# Designing a nanobody against the toxin RelE

The target is the addiction module toxin RelE from Nanoarchaeota: MFTIEYTDKVNKFLDKVKNRDPILYKSIVRKIEQIEESPYRFKPLRYDLKHYRRVHVKEPFVLVYKIDEKNRKIIIIDIDHHDKIYKKRFE

The starting nanobody, numbered sequentially rather than by an antibody scheme: QVQLQESGGGLVQAGGSLRLSCAASGRTSNVSGIGWFRQAPGKEREFVATVRRLLGEKVYADFVKGRFTLSRDNAKNMVYLQMNSLKPEDTAVYYCGASQHARIVLRPEDYAYWGQGTQVTVSS

Here is the predicted structure of the unmutated complex.
Amino acid sequence: MFTIEYTDKVNKFLDKVKNRDPILYKSIVRKIEQIEESPYRFKPLRYDLKHYRRVHVKEPFVLVYKIDEKNRKIIIIDIDHHDKIYKKRFE
Amino acid sequence: QVQLQESGGGLVQAGGSLRLSCAASGRTSNVSGIGWFRQAPGKEREFVATVRRLLGEKVYADFVKGRFTLSRDNAKNMVYLQMNSLKPEDTAVYYCGASQHARIVLRPEDYAYWGQGTQVTVSS
Repeated sequence: MFTIEYTDKVNKFLDKVKNRDPILYKSIVRKIEQIEESPYRFKPLRYDLKHYRRVHVKEPFVLVYKIDEKNRKIIIIDIDHHDKIYKKRFE
Repeated sequence: QVQLQESGGGLVQAGGSLRLSCAASGRTSNVSGIGWFRQAPGKEREFVATVRRLLGEKVYADFVKGRFTLSRDNAKNMVYLQMNSLKPEDTAVYYCGASQHARIVLRPEDYAYWGQGTQVTVSS
């Protein structure tokens, strides 16, 4: 079974929204559970970034994650506004 | 890269109370849950209670419901197990473990990091 890691950016975002937007917070956690259960369930971020995937949470936010098959690890990379996610570069 | 340290064990008479503490340090931001387990001599490590980090859900083994209560102090990275109405059969070494799974997990195999344990002895 895959383990879950969070980037510092994601941890900061979670801390910020926990009390300010509990509905968004709960939506994020439910999606993370779904990702852990079925890591390939959600769409790739782009066709050329096969290991990066995205899922919509409460509008307008999108969660981006990476699957590290070698280490059996899912990394929750970023959570941000839909418009900002499409403009970001991912390595 | 998570370190766990239990404290608060000791000798207590049946019917008494103890509060166990689990202190977490290191990369605690990647801990998804903290669970309490216990092990009596010659027995397997047994689930007692767990709390999930992000939503705070708590699950207790059937044998401890109503007697034991989990609580957290997130500022101090502490999880507590308040044990009331203790019975001689509660005598064991109590361990806290840290999980990296988003879902609630109840098996010792699902916990990646462990403390050294604290002895609880309940006399009749």

Every structure and binding effect here is a computational prediction, not a measurement.

## The three CDR loops

Would R53G make the binder better?

Result: Probably not; predicted binding is far worse. In CDR2, the arginine only grazes the target's Y6 and N11, and glycine brushes target K18 and Y25 instead. The binder's N30 also loses its hydrogen bond to the target's Y6 backbone. Such light contacts hardly explain the loss, though glycine may loosen the loop.

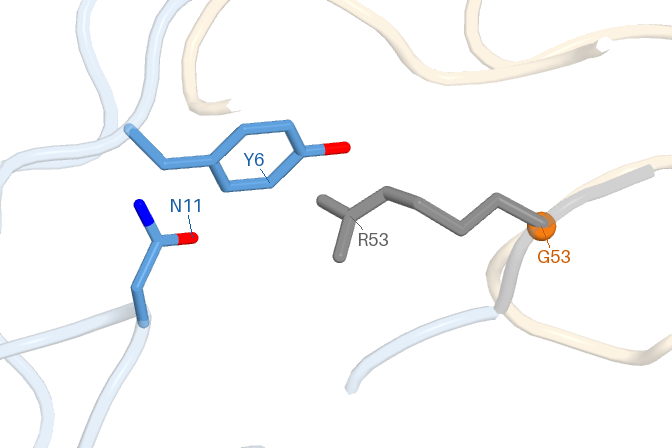
R53G near target Y6 and N11, with the old side chain gray, the new residue orange and target residues blue. These views use one predicted model apiece and draw its polar contacts as dashes; the discussion ignores those that don't recur across predictions.

Does S32N/A102L gain or lose affinity?

Result: It gains predicted affinity and becomes the reference for the next mutant. In CDR1, serine scarcely reaches the target's Y6, whereas asparagine packs against it and hydrogen-bonds to both Y6 and the I4 backbone. In CDR3, leucine keeps alanine's backbone bond to target E36 and adds packing against I32 and E33 of that helix. Both seem to fill unused space, so either could account for the gain, which comes despite binder H101 losing its bond to target E36.

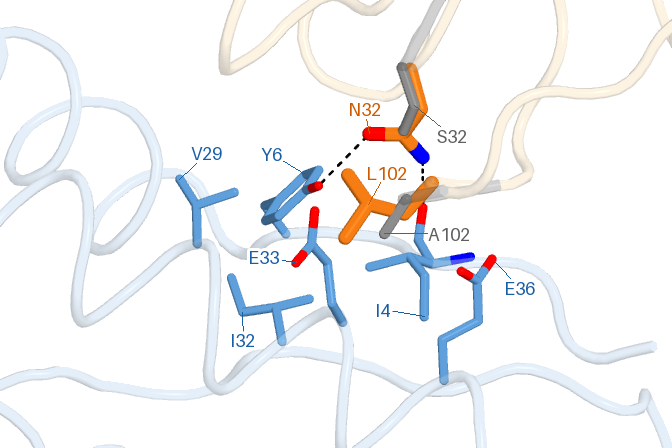
S32N/A102L with target I4, Y6, V29, I32, E33 and E36.

Does N30V/H101L make this binder stickier?

Result: No, it is predicted to be less sticky. Valine in CDR1 still packs on target E5 but cannot replace asparagine's hydrogen bond to the Y6 backbone. Leucine in CDR3 retains target M1 while giving up histidine's contact with T3 and bond to the F2 backbone. The binder's S29 also lets go of target N11, and a new salt bridge from binder R27 to target E5 apparently cannot compensate.

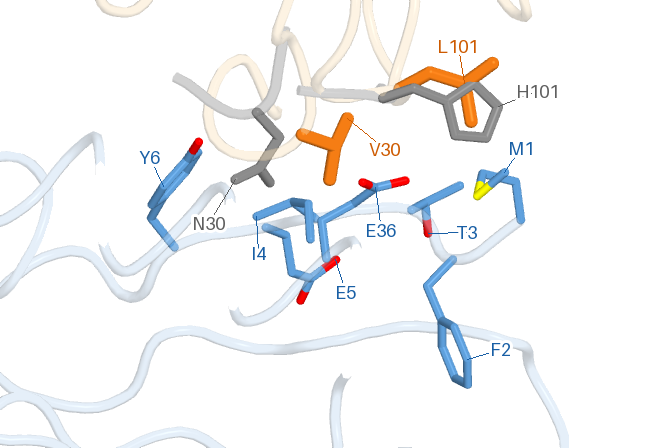
N30V/H101L with target M1 through Y6 and E36.

Would N32R/D110E improve the binder?

Result: Probably not; it looks far worse, with no reliable bound structure. A long, charged arginine may not fit where the binder's N32 bonds to target I4 and Y6. CDR3's D110 only skims target M1, but its replacement could also contribute.

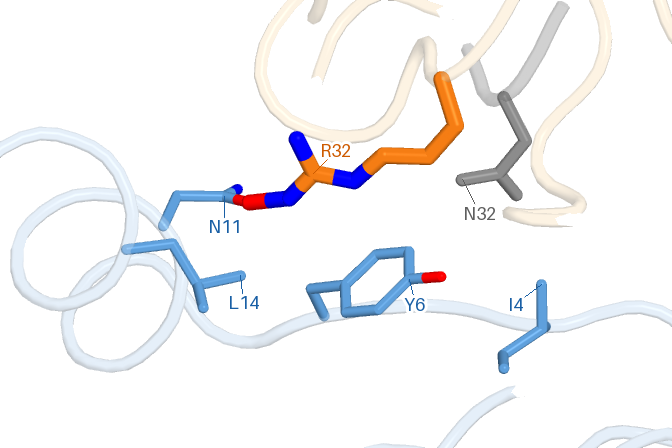
N32R with target I4, Y6, N11 and L14.

Does L54I/L102K raise or lower affinity?

Result: Predicted affinity falls sharply, and the complex cannot be modelled with confidence. In the reference, CDR2's L54 packs on target V29 and bonds to Y25 through its backbone, while binder L102 rests against target I32 and E33. Isoleucine's branching could disturb the first site, or lysine's charge could be costly beside the oily I32.

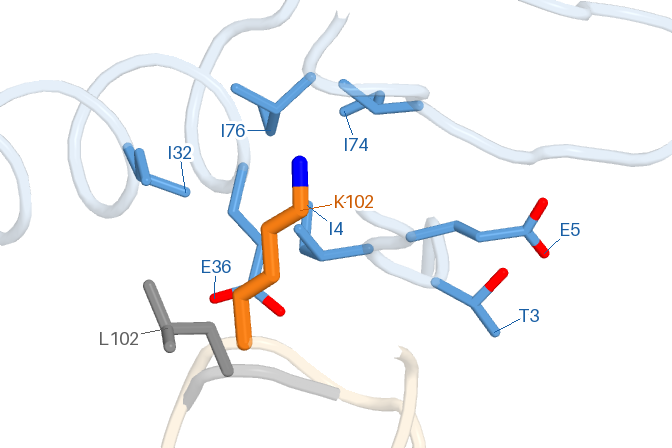
L102K, laid onto the reference pose, with target T3, I4, E5, I32, E36, I74 and I76.

Is L55I/Q100K any stickier?

Result: No, it is predicted to be much less sticky. In CDR2, leucine covers target Y25 and V29, but isoleucine reaches only V29. In CDR3, lysine keeps glutamine's packing on target T3 and backbone pairing with I4. Meanwhile, binder S29 and N30 lose their hydrogen bonds to the target, suggesting that one or both mutations shift the fit.

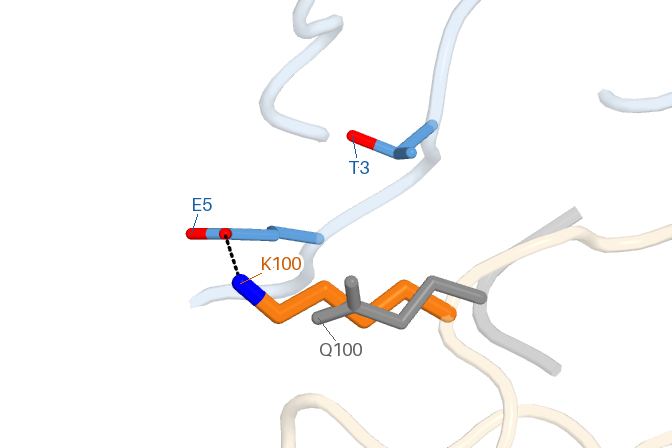
Q100K with target T3 and E5.

## CDR3 and CDR2 along the target's helix and N-terminus

Would R103K make a better binder?

Result: Probably not; it looks about the same, so the reference stays. Lysine loses arginine's packing on target M1 and E36 but keeps the positive charge and the backbone bond to E36. That packing seems dispensable.

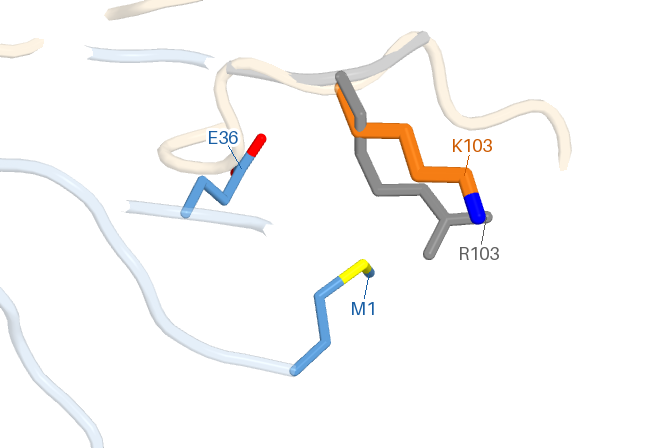
R103K with target M1 and E36.

What happens to affinity with R52Y/L55N?

Result: It is predicted to drop steeply, and no dependable binding arrangement emerges. Tyrosine cannot form the salt bridge that CDR2's R52 makes with target E33, and polar asparagine is a poor substitute for leucine against target Y25 and V29. Either could be responsible.

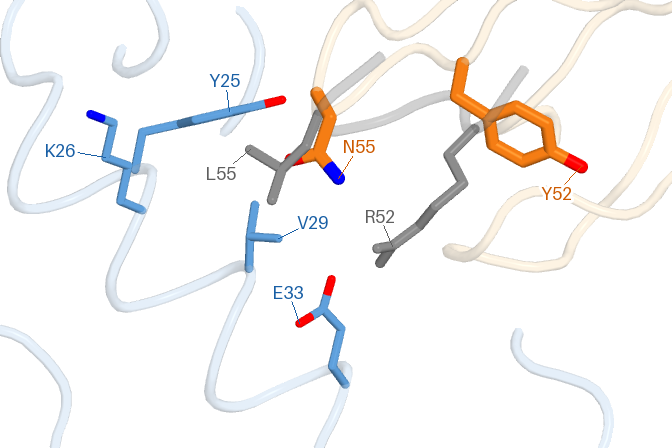
R52Y/L55N with target Y25, K26, V29 and E33.

Does H101Y make the binder stickier?

Result: Yes, it is predicted to be stickier, and it becomes the reference. Histidine packs on target M1 and T3 and hydrogen-bonds to the F2 backbone. Tyrosine gives up that bond but packs on all three residues. Broader coverage by a larger ring appears to be worth more here than the hydrogen bond.

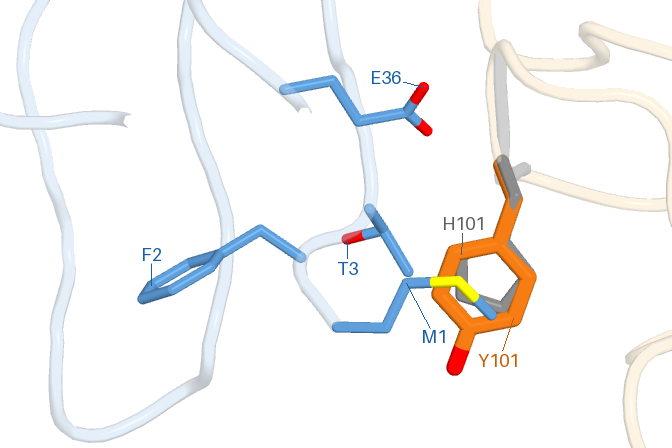
H101Y with target M1, F2, T3 and E36.

## The loops at the target's first strand and nearby helices

Would G33S/Q100L make the binder better?

Result: Probably, yes, and both mutations join the reference. Neither glycine nor serine at CDR1 position 33 makes steady contact, and leucine repeats glutamine's packing on target T3 and backbone pairing with I4. Elsewhere, binder E57 gains a salt bridge to target R30, although binder R52 now sits near that same positive charge and R53 loses a bond to target N11. The mutated residues' own contacts do not explain the gain; subtler loop positioning might.

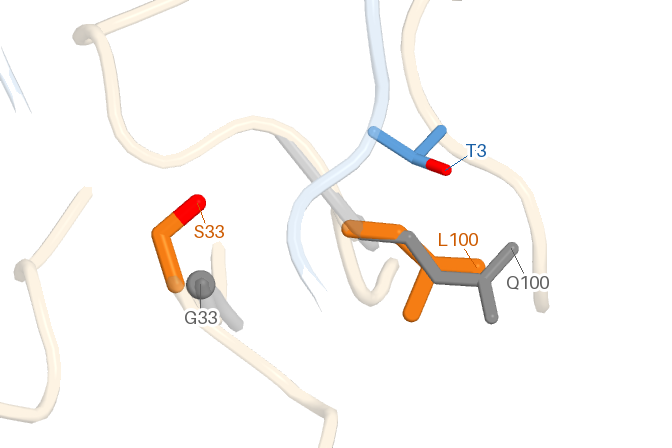
G33S/Q100L with target T3.

Does N32F/L54M gain or lose affinity?

Result: It loses a great deal of predicted affinity. Phenylalanine packs on target I4 and Y6 but cannot make asparagine's hydrogen bonds. Methionine keeps leucine's contacts with target Y6 and V29, yet trades the backbone bond to Y25 for packing. The binder's S29 bond and E57 salt bridge also vanish. Added packing seems a poor exchange for these polar contacts.

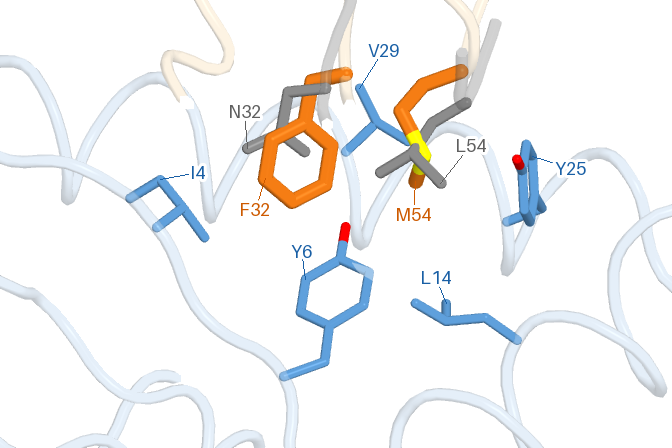
N32F/L54M with target I4, Y6, L14, Y25 and V29.

Does Y101R/L102M stick more tightly?

Result: No, predicted binding is far weaker. Arginine gains a salt bridge to target E36 and keeps M1, but abandons F2 and T3. Methionine extends leucine's packing to target V29 and E36, while binder N32 loses its bond to the target's I4 backbone. A looser hold on the target's N-terminal stretch may outweigh the gains on the helix.

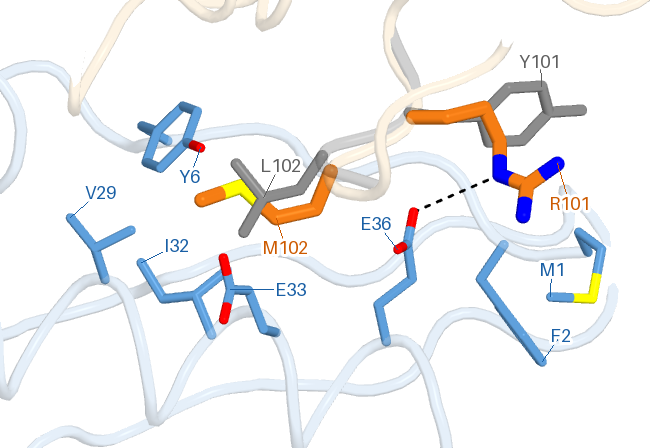
Y101R/L102M with target M1, F2, Y6, V29, I32, E33 and E36.

Would Y101F be an improvement?

Result: Probably not; it looks about equal, and tyrosine stays. Phenylalanine covers the same target residues, M1, F2 and T3, suggesting that the ring matters and the hydroxyl adds little.

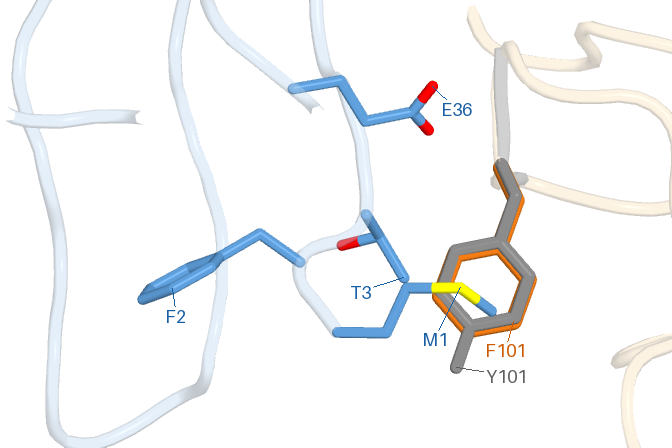
Y101F with target M1, F2, T3 and E36.

## CDR1 and CDR2 around target Y6 and N11

Which way does S29Q/N32I move affinity?

Result: Far downward in the prediction, which leaves the binder's placement uncertain. Glutamine may be too long to reproduce serine's hydrogen bond to target N11, and isoleucine's side chain cannot bond to target I4 or Y6 as asparagine's does.

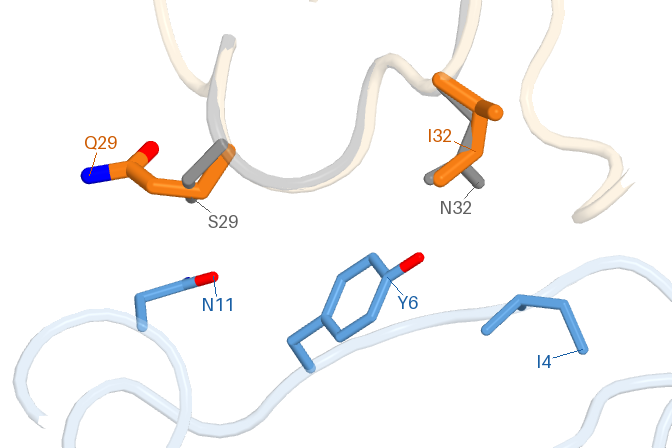
S29Q/N32I, laid onto the reference pose, with target I4, Y6 and N11.

Does N32V/L55M make the binder stickier?

Result: No, it is expected to be much less sticky, and no trustworthy complex emerges. Valine removes the same polar group at position 32, while flexible methionine replaces a leucine seated on target Y25, K26 and V29. Their effects cannot be separated.

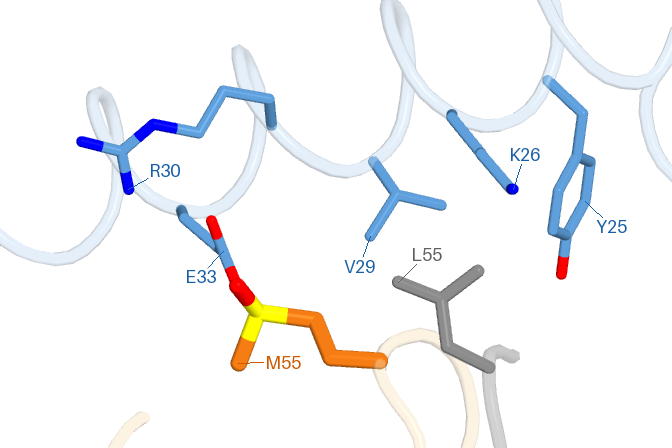
L55M with target Y25, K26, V29, R30 and E33.

Would S29M/R53L make the binder better?

Result: Probably not; it looks worse. Methionine packs on target N11 instead of hydrogen-bonding to it, and leucine swaps arginine's faint contacts for a slight touch on target K18. Binder L54 also loses target Y6, and binder E57 its salt bridge, hinting that CDR2 shifts.

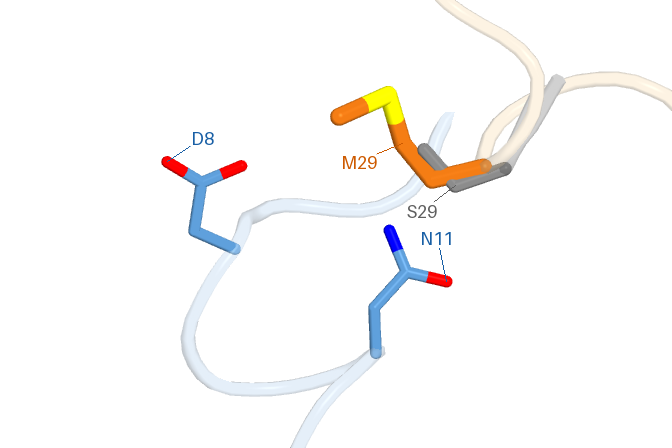
S29M with target D8 and N11.

## What this target wants

The best design carries S32N/G33S/Q100L/H101Y/A102L and is predicted to bind far better than the start, with a confidently modelled interface.

Its sequence: QVQLQESGGGLVQAGGSLRLSCAASGRTSNVNSIGWFRQAPGKEREFVATVRRLLGEKVYADFVKGRFTLSRDNAKNMVYLQMNSLKPEDTAVYYCGASLYLRIVLRPEDYAYWGQGTQVTVSS

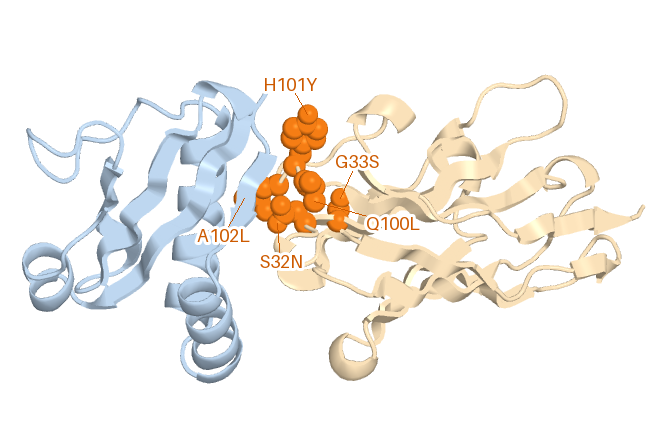
The final complex, with the target pale blue, the binder pale orange and side chains that differ from the start as orange spheres.

In CDR1, the predictions favor compact polar side chains: S29 for target N11, and N30 and N32 for the strand carrying target I4 and Y6. Every replacement of these three fares worse, though always alongside a second mutation.

In CDR2, they favor leucines at 54 and 55 against target Y25 and V29, with binder R52 and E57 pairing with target E33 and R30. Binder R53 is worth keeping despite its sparse contacts.

In CDR3, they favor an aromatic ring at 101 over target M1, F2 and T3, and leucine at 102 against target I32 and E33. Binder L100, introduced together with S33, pairs its backbone with target I4, and position 103 accepts arginine or lysine.

The predictions argue against glycine at 53 and, less directly, against new positive charges at 100 to 102 or trading CDR1's hydrogen bonds for hydrophobic bulk.